The target is the urease accessory protein UreD from Nocardioides.

Target sequence: MRTRTRTEVRSSHLRAFRLDDERVALVPEQAVLLAGDHVTVRVRVDAGERLRLVEPGGTVAYAMRGLDARWDVEIEVEPGGALAWDAEPFVVADGADVHRGLRVEAGGAVSLRETLVLGRSGEGPGRLRTRTDVTRAGVPLLVEELDSGVGLGGHRVLDQVLHLGTDCARDGMRLESGDCLHRWLGGAVHESRLYSSSPSPE

Starting nanobody, numbered sequentially along the chain: QVQLQESGGGLVQPGGSLRLSCAASGSISSMDVAGWYRQAPGKQREPVAISGPGGRTYYAEPVKGRFTISRDNAQNKVYLQMNSLKPEDTAVYYCWLLDYDARSFSWGQGTQVTVSS

All structures and binding effects described here are computed, not measured.

## Variant 1: V33I and Y58F

The nanobody's V33, in CDR1, rests against target P56, while Y58, in CDR2, covers target L19, V54 and P56. What happens when one gains a carbon and the other loses its hydroxyl?

Prediction: Binding is stronger, and this variant becomes the template for further swaps. I33 reaches target G57 as well as P56, and F58 keeps the tyrosine's partners. Both swaps plausibly suit this nonpolar patch, though their contributions cannot be separated.

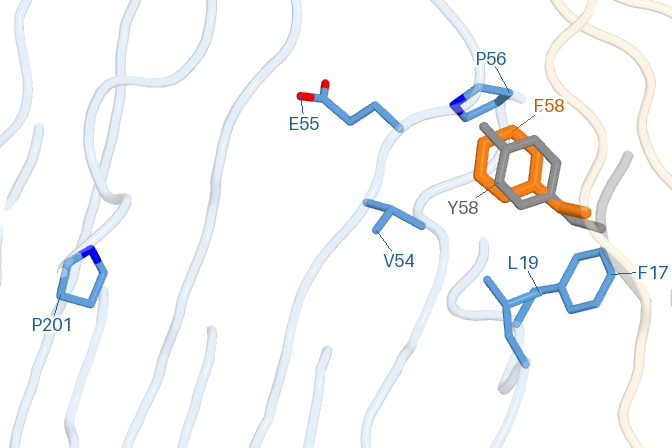
Y58F beside target L19, V54 and P56, with the old side chain in gray, the new one in orange and target residues in blue. The close-ups each come from a single predicted structure, whose polar contacts are dashed; the description keeps to bonds found in a majority of the models.

## Variant 2: F58L and L98F

F58 lies on target L19, V54 and P56, and L98, in CDR3, meets target P28. Can the two trade side chains?

Prediction: The effect is negative, so the template stays. L58 touches the same residues, and F98 adds target A31. The contacts do not explain the loss, though either new shape may fit less snugly.

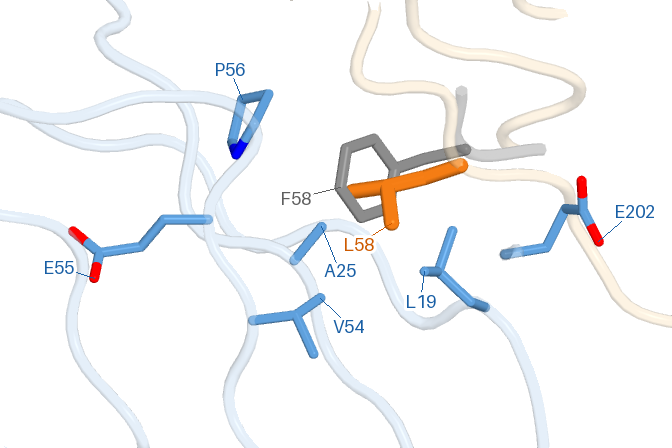
F58L near target L19, V54 and P56.

## Variant 3: I33P and F58D

I33 touches target P56 and G57, and F58 covers the neighboring nonpolar patch. How do proline and aspartate fare here?

Prediction: Binding is much weaker, with no reliable placement of the nanobody. Burying a carboxylate against target L19 and V54 is probably costly, and proline may also strain CDR1. Neither swap is kept.

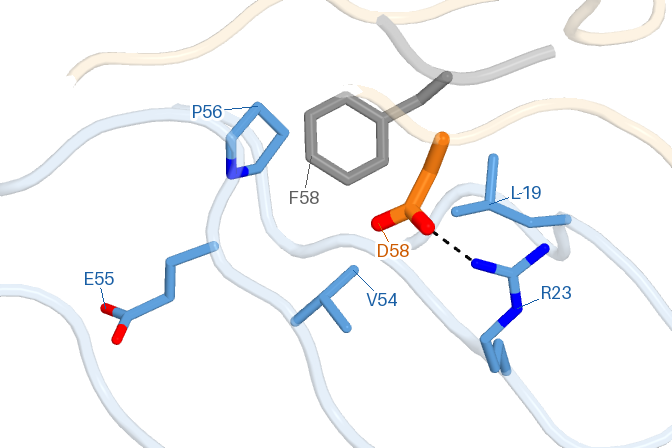
F58D near target L19, V54 and P56.

## Variant 4: I33F and L98T

What if I33, against target P56 and G57, grows into an aromatic ring, while L98, against target P28, becomes small and polar?

Prediction: The effect is strongly negative, and both swaps are dropped. F33 meets target V27, P28 and P56, but T98 has no lasting partner. The nanobody shifts, losing R45's backbone hydrogen bond to target R15 and K64's salt bridge to target D20. The ring may push it out of position, or threonine may be too short to hold it there.

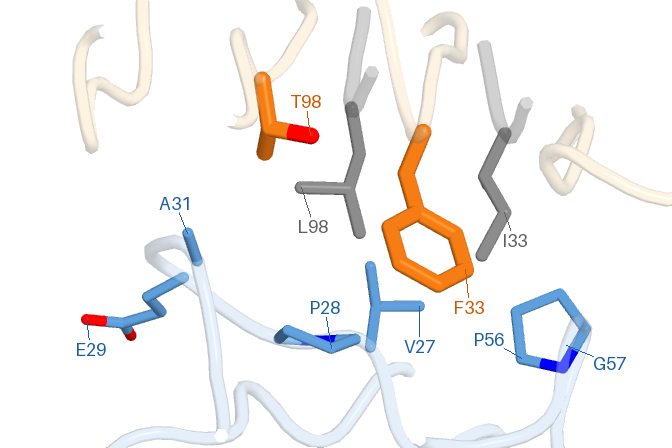
I33F and L98T around target V27, P28 and P56.

## Variant 5: G52I and D101G

G52, in CDR2, only grazes target P56, and D101, in CDR3, only grazes target Y62. What comes of adding a side chain at one and removing it at the other?

Prediction: Binding is far weaker and the complex has no dependable arrangement, so the template stands. Position 52 may lack room for isoleucine, and a glycine could loosen CDR3.

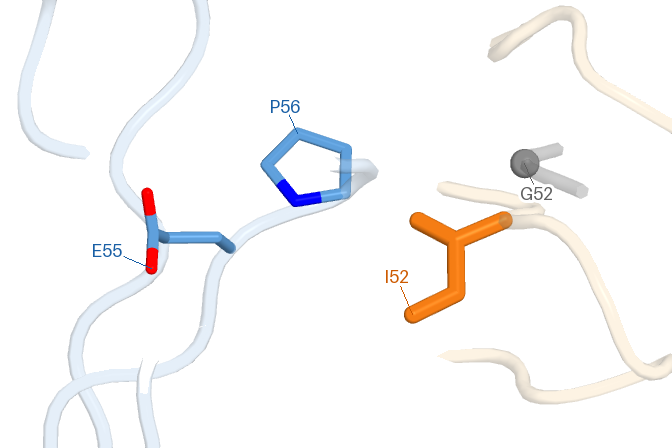
G52I next to target E55 and P56.

## Variant 6: R56I, D101L and R103H

The nanobody's R56, in CDR2, hydrogen-bonds to the backbone of target E55 and forms a salt bridge with target E88. In CDR3, D101 brushes target Y62 and R103 leans on it. Can all three charges go?

Prediction: The effect is large and negative, and nothing carries forward. H103 still meets target Y62, L101 finds no stable contact, and I56 only skims target P56 and E88. Isoleucine's side chain cannot hydrogen-bond, so losing the polar links at 56 is a plausible cause.

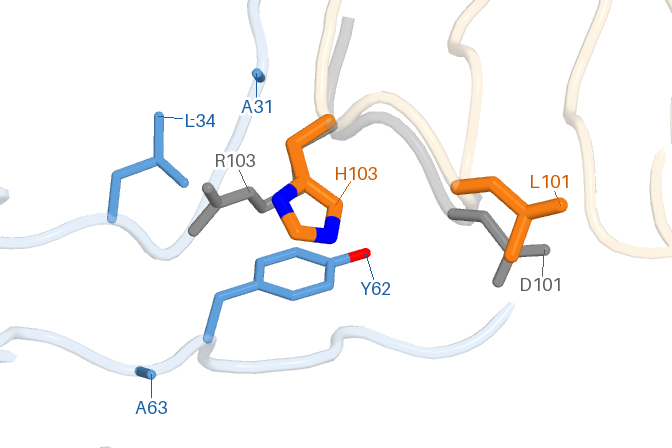
R103H and D101L near target L34 and Y62.

## Variant 7: D32S and A102S

Neither D32 in CDR1 nor A102 in CDR3 touches the target consistently. Do serines here make a difference?

Prediction: Binding is much stronger, and this is the new template. The serines make no lasting contacts either. Elsewhere, framework Y37 settles against target E29, and framework E61 gains a backbone-to-backbone hydrogen bond with target R18, though it also nears the like-charged D21. The benefit looks indirect, perhaps from loop shape or from removing a negative charge near an acidic target surface.

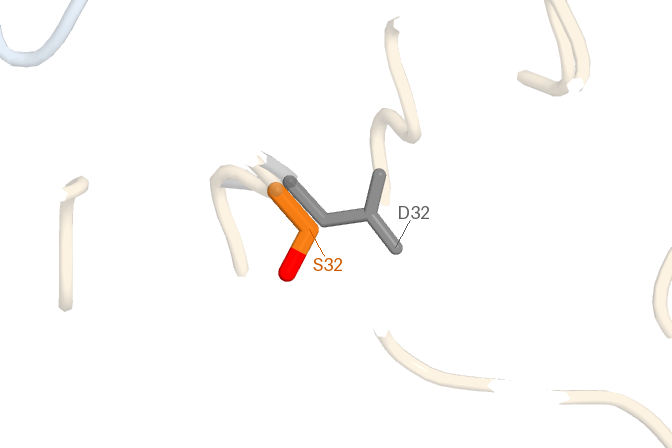
D32S, with no target residue close enough to be drawn.

## Variant 8: I50D, L98R and F105Y

I50, in CDR2, nestles among target F17, V27 and P56. In CDR3, L98 meets target P28, and F105 lies along target P28 through A31. Will these sites accept more polar side chains?

Prediction: Binding is far weaker, with no trustworthy docked structure, and the swaps are discarded. Placing charges at 50 and 98 against nonpolar surface is a likelier cause than the added hydroxyl at 105.

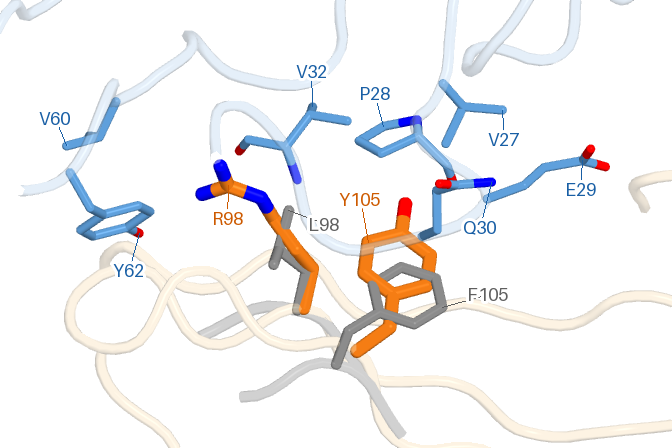
F105Y and L98R, overlaid on the template's pose, near target P28, E29 and Q30.

## Variant 9: F58I and Y100L

F58 covers target L19, V54 and P56. Y100, in CDR3, rests on target G58 and V60, hydrogen-bonds to the backbone of G58 and uses its own backbone to bond with target Y62. Can aliphatic side chains replace both rings?

Prediction: The effect is negative, leaving the template unchanged. I58 gives up target V54 but gains F17 and A25. L100 retains only the backbone bond to target Y62, and E61's bond to target R18 disappears. Losing the tyrosine's ring and hydroxyl probably matters most.

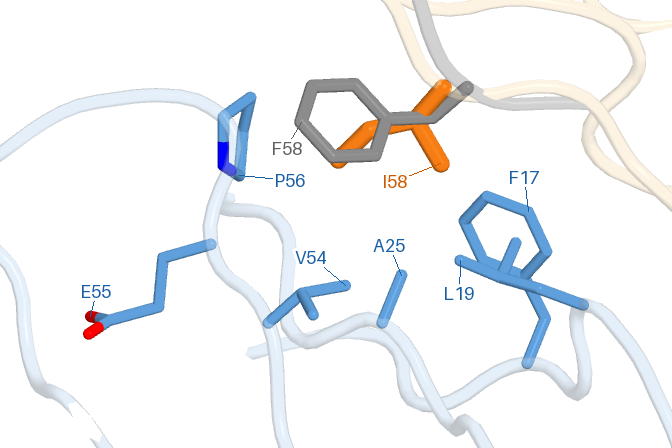
F58I among target F17, L19, A25 and P56.

## Variant 10: A34M, D101R and R103G

A34 in CDR1 and D101 in CDR3 have no consistent partners in the template, while R103 leans on target Y62. What follows from a longer side chain at 34 and moving the arginine from 103 to 101?

Prediction: Binding is stronger, and all three swaps join the template. R101 makes a backbone hydrogen bond to target R120, and Y100 gains target G57. G103 only brushes target A31 and Y62, and M34 stays off the interface. CDR3 may be better seated, but no single swap can be credited.

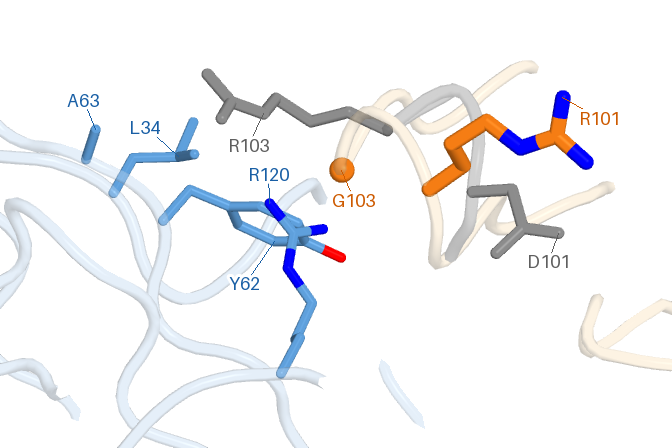
R103G and D101R near target Y62 and R120.

## Variant 11: G103T and F105S

G103 makes only glancing contact with target A31 and Y62, whereas F105 spans target P28 through A31. What do two small hydroxyl-bearing residues do?

Prediction: Binding is about the same, and the template is retained. T103 touches target L34 and Y62. S105 and the nanobody's W96 both hydrogen-bond to the backbone of target E29. These gains may offset the loss of the ring and of R101's bond to target R120.

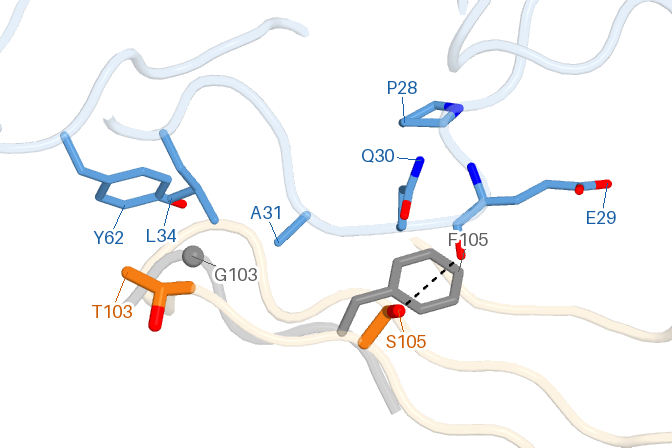
F105S and G103T near target E29, L34 and Y62.

## Variant 12: I50R and P53G

I50 sits among target F17, V27 and P56, and P53, also in CDR2, skims target P56 and G57. How does a long, charged side chain fare together with a more flexible loop?

Prediction: The effect is strongly negative, no reliable complex emerges, and both swaps are dropped. As with aspartate earlier, a charge at 50 probably clashes with its oily surroundings. Glycine may also relax the loop too much.

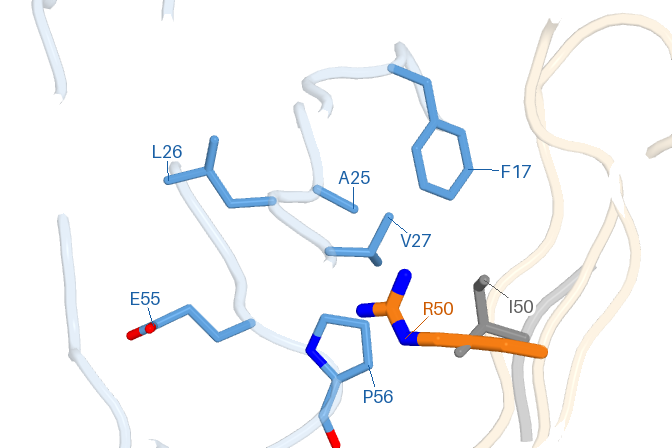
I50R, overlaid on the template's pose, near target F17, V27 and P56.

## Variant 13: R56N, F58I and F105I

The nanobody's R56 now bonds to the backbone of target P56 and pairs with target E88. F58 covers target L19, V54 and P56, and F105 covers target P28 through A31. Can all three be smaller?

Prediction: The effect is roughly neutral, so the template holds. N56 keeps the backbone bond without the salt bridge, I58 meets target F17, L19 and P56, and I105 retains target E29 through A31. Hydrogen bonding may matter more than charge at 56. Isoleucine's acceptance at 58 also supports suspecting Y100L in variant 9.

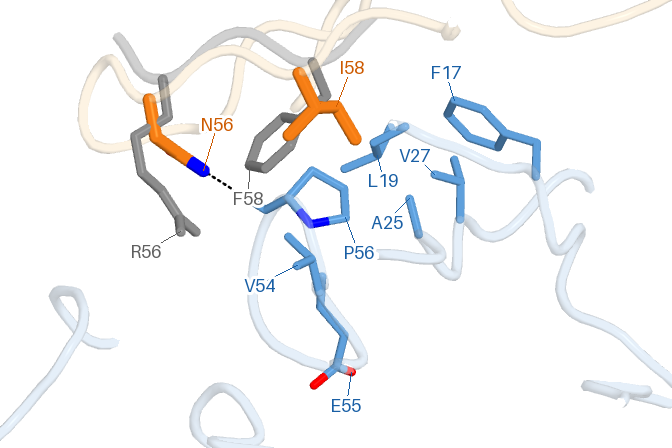
F58I and R56N near target F17, L19 and P56.

## Variant 14: I50W and S102I

I50 touches target F17, V27 and P56, while S102 just brushes target Y62. What about larger hydrophobic residues at both?

Prediction: Binding is much weaker, and neither swap survives. W50 adds target A25, and I102 remains peripheral. However, I33 loses target G57 and Y37 loses its hydrogen bond to target E29, bonding to the P28 backbone instead. Tryptophan may be too bulky, displacing its neighbors.

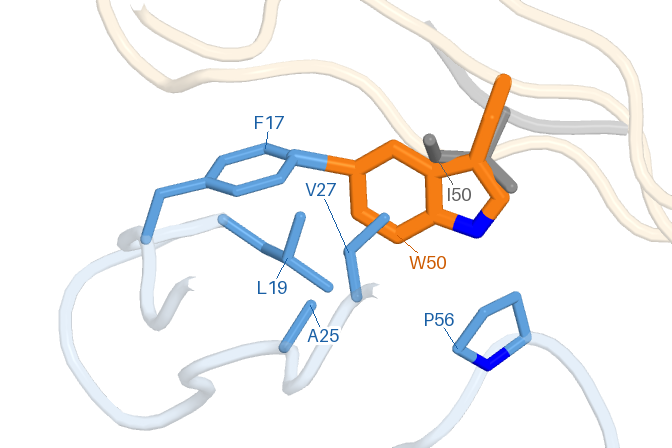
I50W among target F17, A25, V27 and P56.

## Variant 15: D99A and R101I

In CDR3, D99 grazes target Y62, and R101 bonds through its backbone to target R120. Do their charges matter?

Prediction: Binding is essentially unchanged, as is the template. A99 still grazes target Y62, and I101 keeps the bond to target R120. That link needs only main-chain atoms, which probably explains the tolerance.

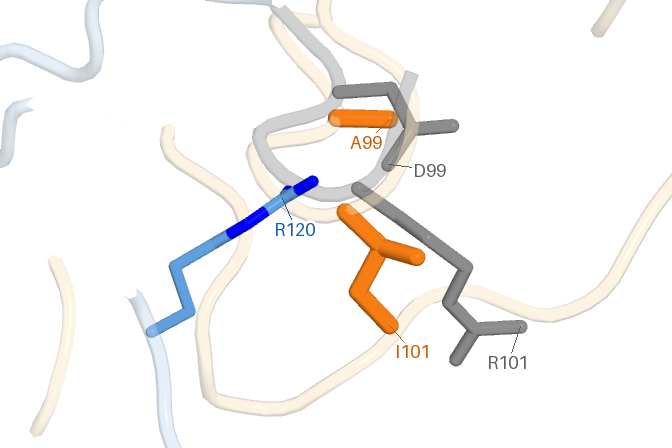
R101I and D99A near target R120.

## Variant 16: I33P, L98V and F105W

I33 touches target G57, L98 touches target P28, and F105 spans target P28 through A31. How do proline, a shorter branch and a larger ring combine?

Prediction: The effect is negative, and the swaps are not adopted. P33 and W105 keep their partners, but V98, like threonine earlier, seems too short to hold target P28. The hydrogen bonds from Y37 to target E29 and from R56 to target P56 also vanish, although Y100 gains target R120.

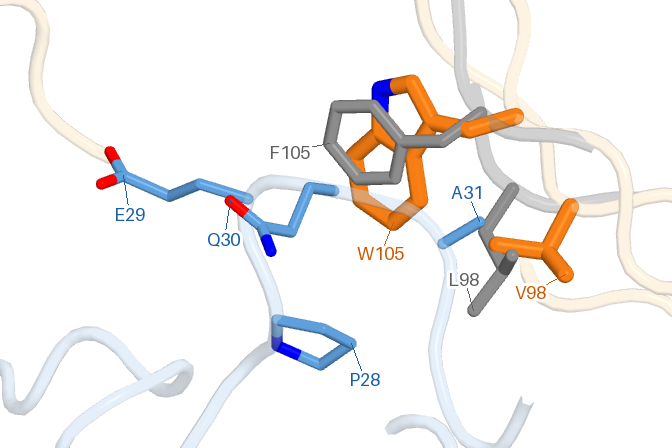
F105W and L98V beside target P28, E29, Q30 and A31.

## What this target wants

The best design is variant 10, carrying D32S, V33I, A34M, Y58F, D101R, A102S and R103G. Its predicted binding is much stronger than the starting nanobody's, and its interface is modelled with confidence.

Final sequence: QVQLQESGGGLVQPGGSLRLSCAASGSISSMSIMGWYRQAPGKQREPVAISGPGGRTFYAEPVKGRFTISRDNAQNKVYLQMNSLKPEDTAVYYCWLLDYRSGSFSWGQGTQVTVSS

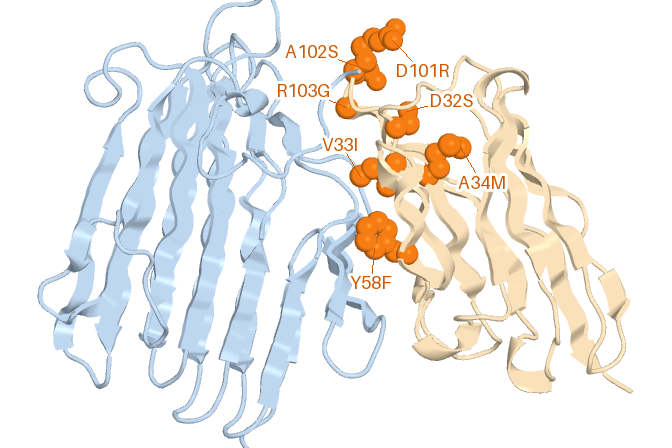
The final complex, with the target in pale blue, the nanobody in pale orange and side chains that differ from the start as orange spheres.

The predictions favor well-fitted nonpolar side chains over target F17, L19, V27, P28, V54, P56 and G57. On the nanobody, that means isoleucine at 33 and 50, leucine at 98, and phenylalanine at 58, where isoleucine can also serve. Every variant altering 50 or 98 has weaker predicted binding, though each carries other swaps too.

Around that core, they favor tyrosine at 100 against target G58 and V60, and a hydrogen-bond donor at 56. The framework contributes too: Y37 bonds to target E29, R45 and E61 make backbone bonds to target R15 and R18, P47 and A60 rest on target F17, and K64 pairs with target D20. The serines at 32 and 102 are worth keeping as a pair, while 99, 101, 103 and 105 allow some variety.

The predictions argue against charges at 50, 58 or 98, bulky rings at 33 or 50, proline at 33, short side chains at 98, and an added contact that comes at the cost of the surrounding hydrogen bonds.